The target is a polypeptide deformylase family protein, with this sequence: MIHSINKDITILKRKSSPANRQNQVTVQDLTETLEANREICAGMAANMIGINKRIIAIQMGPFSVPMINPIITKKEDMYQTQEGCLSLTGQRSTQRFKKISITYLDSQWQQHSQEFTDWTAQVIQHEIDHCNGILI

The starting design is a 64-residue minibinder: NVDVEFESEEDRRDFERNRRLRRIALRALEEVARELERRGFSPEETLEIIAELWDIVAPFGSRM

Predicted starting complex, target first:
Amino acid sequence: MIHSINKDITILKRKSSPANRQNQVTVQDLTETLEANREICAGMAANMIGINKRIIAIQMGPFSVPMINPIITKKEDMYQTQEGCLSLTGQRSTQRFKKISITYLDSQWQQHSQEFTDWTAQVIQHEIDHCNGILI
Amino acid sequence: NVDVEFESEEDRRDFERNRRLRRIALRALEEVARELERRGFSPEETLEIIAELWDIVAPFGSRM
Repeated sequence: MIHSINKDITILKRKSSPANRQNQVTVQDLTETLEANREICAGMAANMIGINKRIIAIQMGPFSVPMINPIITKKEDMYQTQEGCLSLTGQRSTQRFKKISITYLDSQWQQHSQEFTDWTAQVIQHEIDHCNGILI
Repeated sequence: NVDVEFESEEDRRDFERNRRLRRIALRALEEVARELERRGFSPEETLEIIAELWDIVAPFGSRM
């Protein structure tokens, strides 16, 4: 199901809790919502569809890729950048890392460990901030 | 489907231009993905290659 974007600050600033298999419908809804907006949106966290669970989805070309319970295990090469959030207006300055290592579960609940760099890494860090109640 | 607010008319025009570019890039990368799979690359290899190409074009005007 495709959702409208949640702009309720109370929900957005709440720290999200770990997801489990009972949250499969949220994983699907988030992925479909991102897919429908892929021309303008690089990623989404579940609190952006009103659910405070640690689920993000990342756009990689034509693929909308869900990541469940993502954890950054290594960070390298700090830089400053500007980012716009779909739930907010304008852009904000923040610090990011050019290279990250993460662990996460896919939509079939299988574990992955991967490195990401540059834009994809930046988007992942942004969406994990949402899971922590951080609005950038 | 998502409402985007703009601070100026110039911002709106830049956003719409970048949206058109992103649509073109998405179509092009769909074709690349199909060709990689036809040539026997695994789904994991295809995603890795696509993600690298996407990093070049995607920053332009995207919201997160």

The binder meets the site with two helices and the loops at its ends. Its first helix lies along target Arg38, Glu39 and Ile40, while its second covers target Met60 and Phe63 and reaches Thr120. Its C-terminal tail passes target Trp119 and ends near target Val123 and His126. All complexes here are models, and all binding outcomes are predictions drawn from them, not measurements.

Each step mutates the parent sequence, meaning the best design so far, and only an improvement is carried forward.

Met64→Tyr looks neutral for predicted binding. Like methionine, the tyrosine at the binder's tip rests against target Glu83, Trp119, Val123 and His126. It adds hydrogen bonds to target Gln122 and the Leu86 backbone, but these bring no clear advantage, and methionine stays.

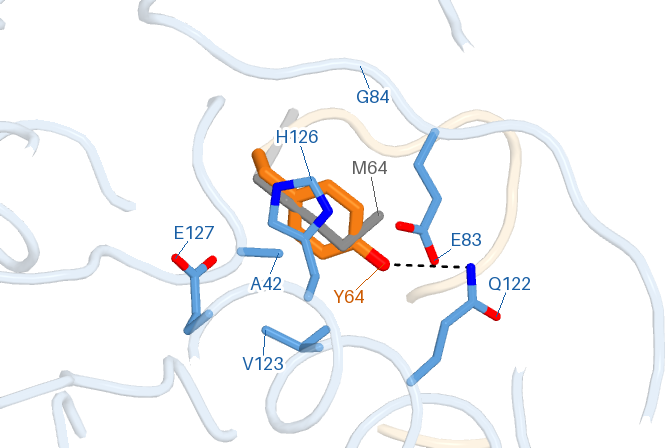
Met64→Tyr, with the old side chain gray, the new one orange, and target residues including Glu83, Gln122 and His126 blue. Dashes in these pictures mark polar contacts in a single prediction; the description keeps to bonds found in a majority of the models.

After Arg63→Tyr, the binder is expected to hold on about as tightly as the parent sequence. Either tail residue pairs its backbone with those of target Ile40 and Ala42. Such hydrogen bonds need no particular side chain, which may explain the tolerance.

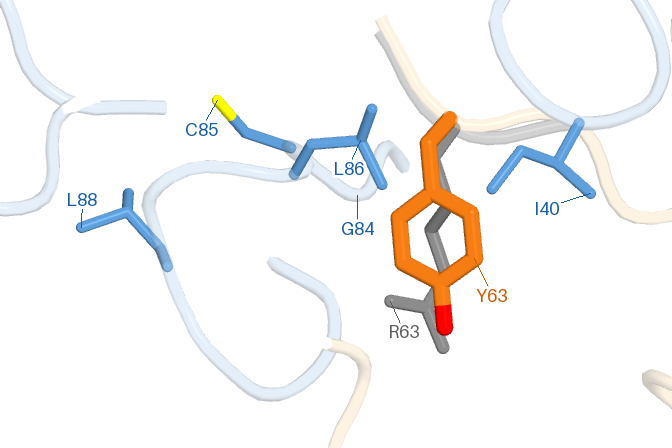
Arg63→Tyr beside target Ile40, Cys85 and Leu86.

With Phe15→Ile + Pro59→Tyr, the design is predicted to rank below the parent sequence. Originally, Phe15 in the first helix touches target Ile40, and Pro59 in the tail touches target Trp119. The variant cannot be placed reliably on the target, so its contacts are unknown, and neither mutation can be blamed alone.

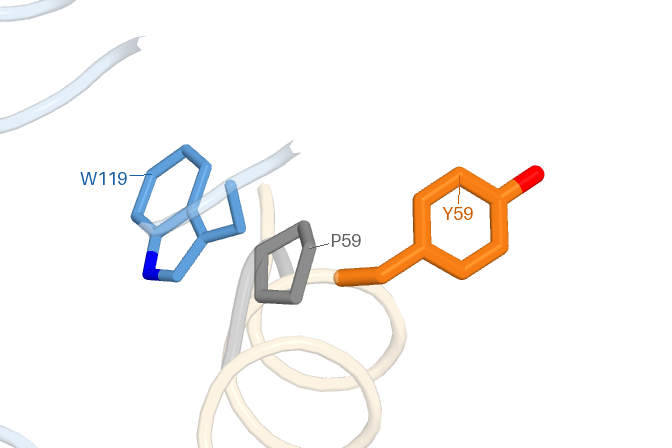
Pro59→Tyr near target Trp119, with the variant laid onto the parent's pose.

After Met64→Trp, the computed affinity is about the same. The indole keeps contact with target Glu83, Trp119 and His126, leaves Val123, and reaches Cys41 and Ala42. This pocket seems to accept several large, mostly nonpolar side chains without favoring one.

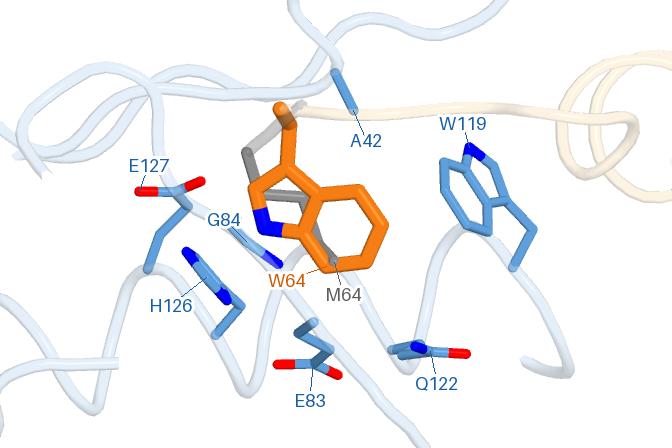
Met64→Trp among target Ala42, Glu83, Trp119 and His126.

Leu26→Ile appears to help predicted binding greatly and is carried forward. This first-helix residue stays against target Arg38 while trading Glu39 and Gly61 for Pro62. That exchange alone does not explain so large a gain. Isoleucine is the same size as leucine but branches closer to the backbone, so a better match of shape is plausible.

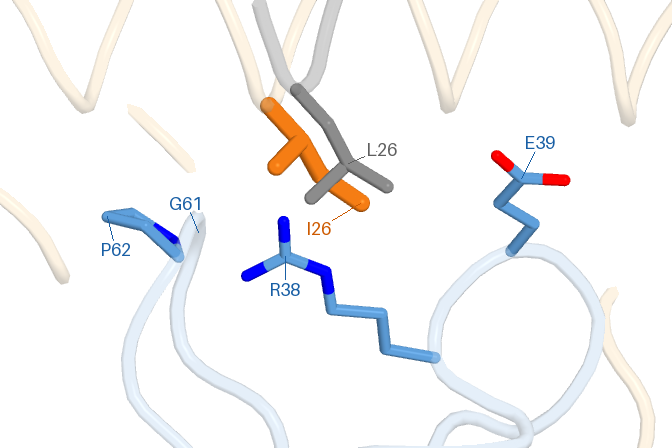
Leu26→Ile with target Arg38, Glu39, Gly61 and Pro62.

After Val2→His, the modeled grip is about as tight as that of the new parent sequence. Valine, in the binder's N-terminal loop, touches target Ile5, Asn37 and Ile40, whereas histidine finds no lasting partner. Those contacts probably contribute little.

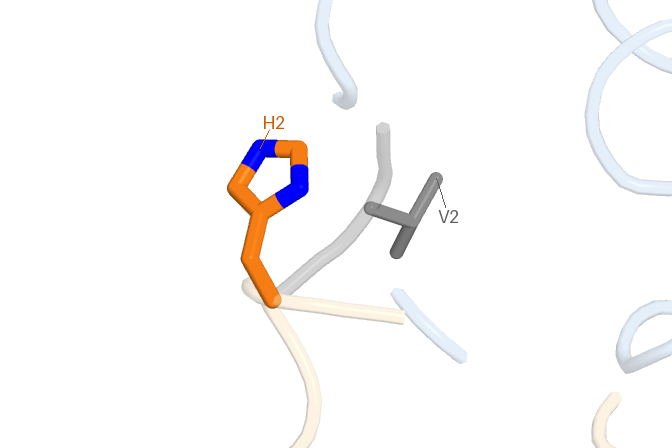
Val2→His, with the old binder laid onto the new pose and no target residue near enough to draw.

With Leu29→Arg, the predicted rank falls far below the parent sequence. Leucine, in the first helix, only grazes target Gly61 and Pro62, and the variant has no dependable pose. A long, charged side chain may be hard to accommodate between this helix and the target loop, though there are no contacts to confirm it.

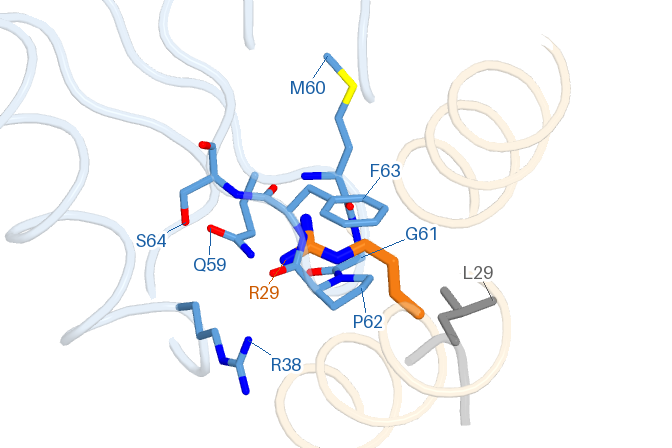
Leu29→Arg laid onto the parent's pose, near target Met60, Gly61, Pro62 and Phe63.

After Val2→Ile, the expected affinity is essentially unchanged. Isoleucine keeps valine's partners and also reaches target Leu86. Adding nonpolar contact here seems to matter as little as removing it.

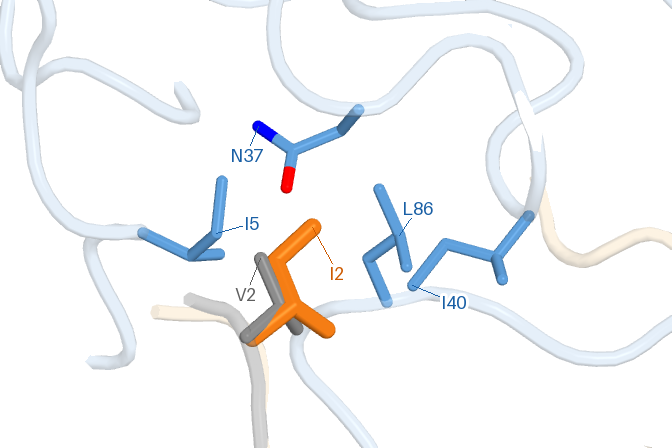
Val2→Ile beside target Ile5, Asn37, Ile40 and Leu86.

Ala58→Ser seems to leave modeled binding where it was. Alanine in the binder's tail leans on target Trp119, while the more polar serine makes no consistent contact. That small patch of packing appears dispensable.

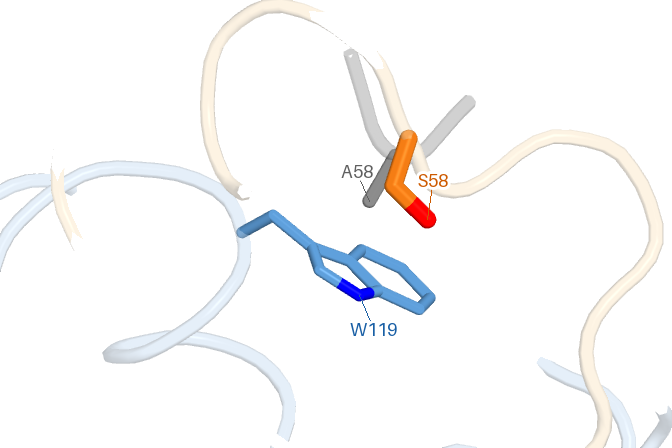
Ala58→Ser next to target Trp119.

After Arg22→Met + Asp55→Asn, the binder is predicted to hold on more tightly than the parent sequence, and both mutations are kept. In the first helix, methionine still lies against target Glu39 but gives up arginine's hydrogen bond to its backbone. In the second, asparagine removes a negative charge close to target Asp118, preserves the hydrogen bonds to Thr120 and adds others to Thr117. Relief of repulsion is a reasonable guess, but a paired change cannot tell us which mutation is responsible.

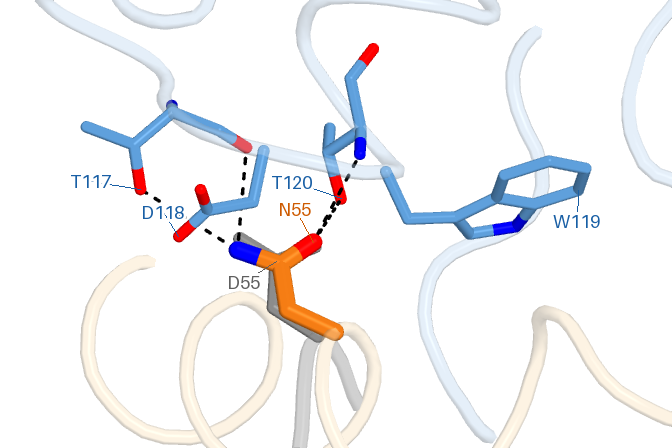
Asp55→Asn with target Thr117, Asp118, Trp119 and Thr120.

With Ile26→His, the design is expected to rank below the updated parent sequence. Isoleucine here spans target Arg38 and Glu39 on one side and Gly61 and Pro62 on the other. Histidine keeps only the former pair, suggesting that its flat, polar ring fills the gap poorly.

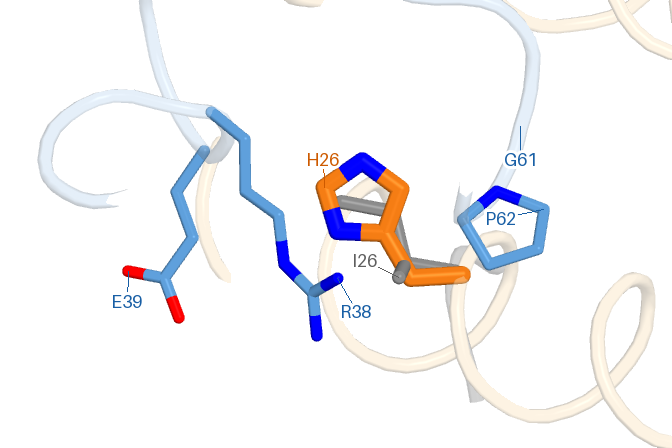
Ile26→His between target Arg38, Glu39, Gly61 and Pro62.

After Ile26→Asn, the computed affinity is lower. Asparagine keeps the opposite side, target Gly61 and Pro62, and loses Arg38 and Glu39. Binder Arg19, Met22 and Arg23 also lose some packing. Taken with leucine and histidine, this suggests that the position needs both nonpolar character and a particular shape.

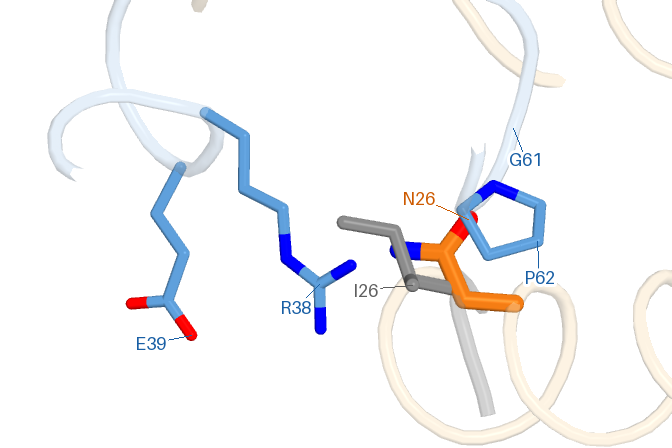
Ile26→Asn amid target Arg38, Glu39, Gly61 and Pro62.

Arg19→Tyr + Met64→Arg appears to hurt predicted binding. Tyrosine preserves the first helix's packing on target Glu39 and Ile40 but cannot form the salt bridge to Glu39. Arginine at the tip fails to settle in methionine's pocket, and binder Arg63 loses its backbone bonds to target Ile40 and Ala42. Either mutation, or both, could account for the decline.

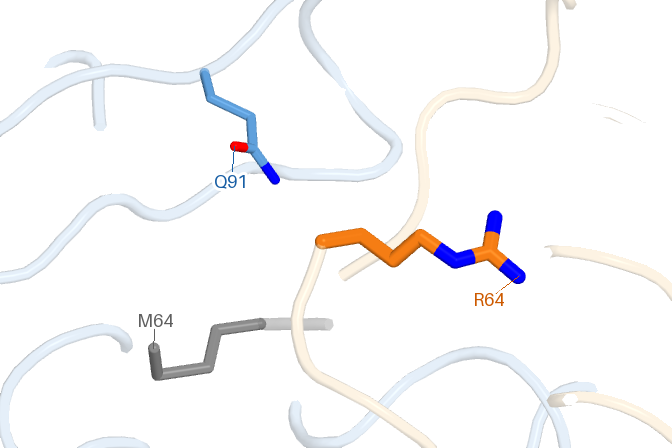
Met64→Arg near target Gln91, with the old binder laid onto the new pose.

After Arg63→Met, the binder holds on about as tightly as the parent sequence in the model. The tail nevertheless shifts: Met63 gives up the backbone bonds to target Ile40 and Ala42 and enters the pocket lined by Glu83, Trp119, Val123 and His126. Binder Met64 now reaches target Ile5, Cys41 and Met44. Keeping a methionine in the pocket may offset the losses.

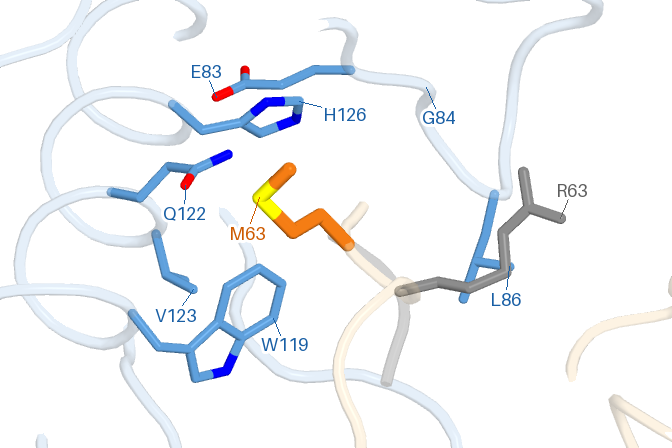
Arg63→Met among target Glu83, Trp119, Val123 and His126.

With Glu30→Ile + Trp54→Gln, the prediction places the binder below the parent sequence. Position 30, in the first helix, touches target Pro62 either way. In the second helix, tryptophan covers target Gln59, Met60 and Gly61, whereas glutamine hydrogen-bonds to that stretch's backbone and packs against Met60 and Trp119. Losing the broad aromatic face may be costly, although this step does not separate the mutations.

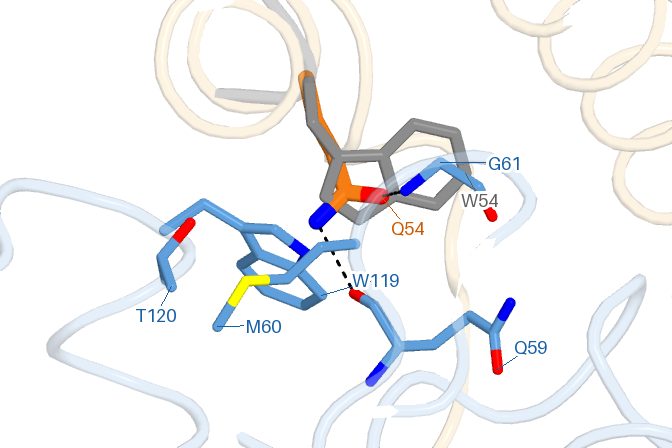
Trp54→Gln beside target Gln59, Met60, Gly61 and Trp119.

After Met22→Ser + Asn55→Asp, the modeled affinity is about the same. Serine still touches target Glu39, while aspartate again sits near the like-charged target Asp118 and loses the bonds to Thr117. This cautions against crediting the earlier gain to Asn55 alone: removing Arg22 may have mattered, or serine may compensate here. The parent sequence keeps Met22 and Asn55.

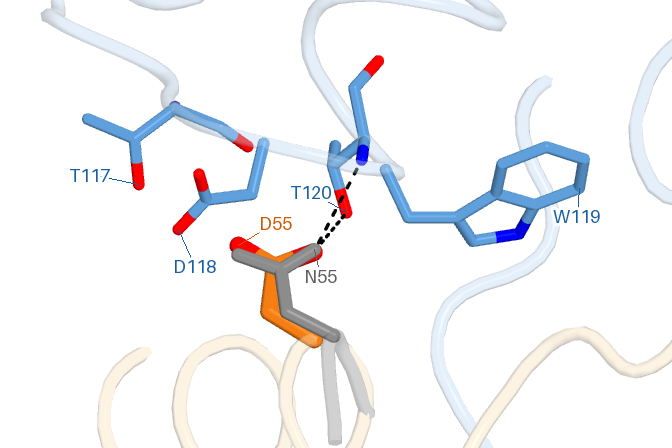
Asn55→Asp with target Thr117, Asp118 and Thr120.

Val4→Ile + Glu30→Ile looks neutral for computed binding. In the N-terminal loop, valine only brushes target Ile40, and isoleucine only brushes Ile40 and Leu86. Position 30 again stays against target Pro62. Since Glu30→Ile is tolerated here, Trp54→Gln becomes the likelier cause of the loss when those two are paired.

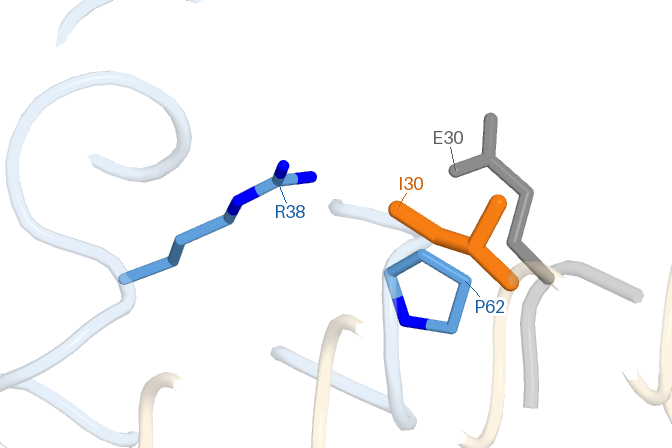
Glu30→Ile near target Arg38 and Pro62.

After Ala33→Trp, the binder is expected to hold on more loosely than the parent sequence. Both residues reach from the first helix to target Phe63, which binder Thr46, Leu47 and Ile50 also touch. With tryptophan, Leu47 loses contact with target Val65, hinting that the bulky ring crowds an already filled patch.

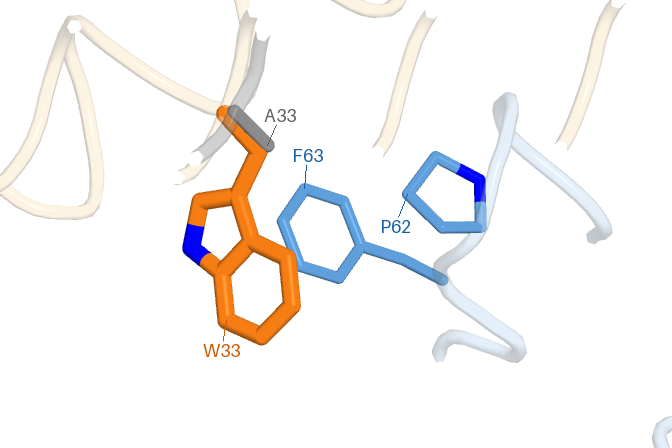
Ala33→Trp against target Pro62 and Phe63.

With Phe60→Lys, the binder is predicted to rank above the parent sequence, and the mutation is kept. Phenylalanine in the tail has no stable target partner, whereas lysine lies against target Trp119. Its methylene chain and positive charge both suit an aromatic face, which may explain the gain. Contacts elsewhere could also contribute, as binder Asp3 gains a backbone hydrogen bond to target Lys7 and binder Glu7 reaches target Thr89 and Gly90.

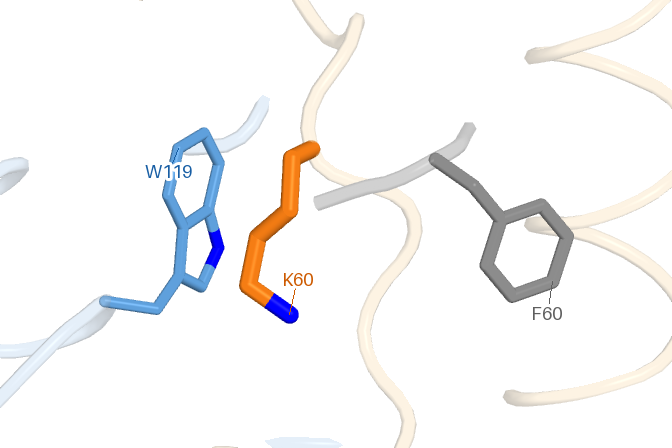
Phe60→Lys alongside target Trp119.

The best design overall carries Arg22→Met + Leu26→Ile + Asp55→Asn + Phe60→Lys. Its interface is modeled with confidence, and it is predicted to bind far better than the start.

Its sequence is: NVDVEFESEEDRRDFERNRRLMRIAIRALEEVARELERRGFSPEETLEIIAELWNIVAPKGSRM

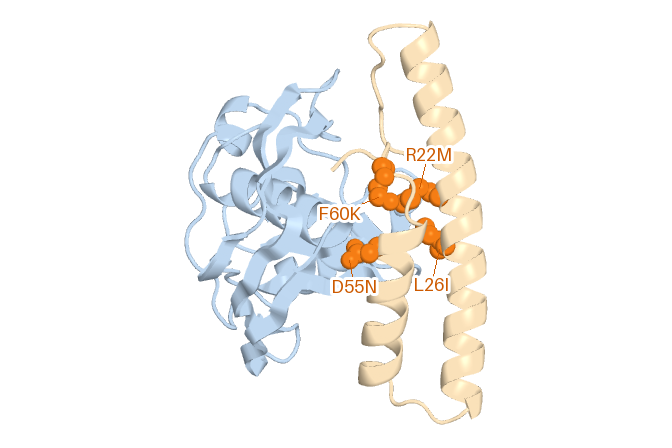
The final complex, with the target pale blue, the binder pale orange, and side chains that differ from the start as orange spheres.

Against this target, the predictions most clearly favor isoleucine at binder position 26, between target Arg38 and Pro62, over leucine, histidine or asparagine. Around target Met60 and Phe63, they favor a nonpolar surface made of a small Ala33, aliphatic Leu47 and Ile50, and probably an aromatic Trp54. Binder Arg19 and Arg23 supply salt bridges to target Glu39, though neither is tested alone. Met22 with a neutral, hydrogen-bonding Asn55 is favored over the original charged pair, with the credit unresolved.

In the tail, the models favor lysine over phenylalanine at position 60, beside target Trp119, and accept methionine, tyrosine or tryptophan at position 64, in the pocket by target Val123 and His126. Binder positions 2, 4, 58 and 63 tolerate the substitutions tried. The predictions argue against arginine at position 29, bulk at 33 and polar residues at 26. They also disfavor the paired changes Phe15→Ile + Pro59→Tyr and Arg19→Tyr + Met64→Arg, the latter of which both removes a salt bridge and pulls the tail's tip from its pocket.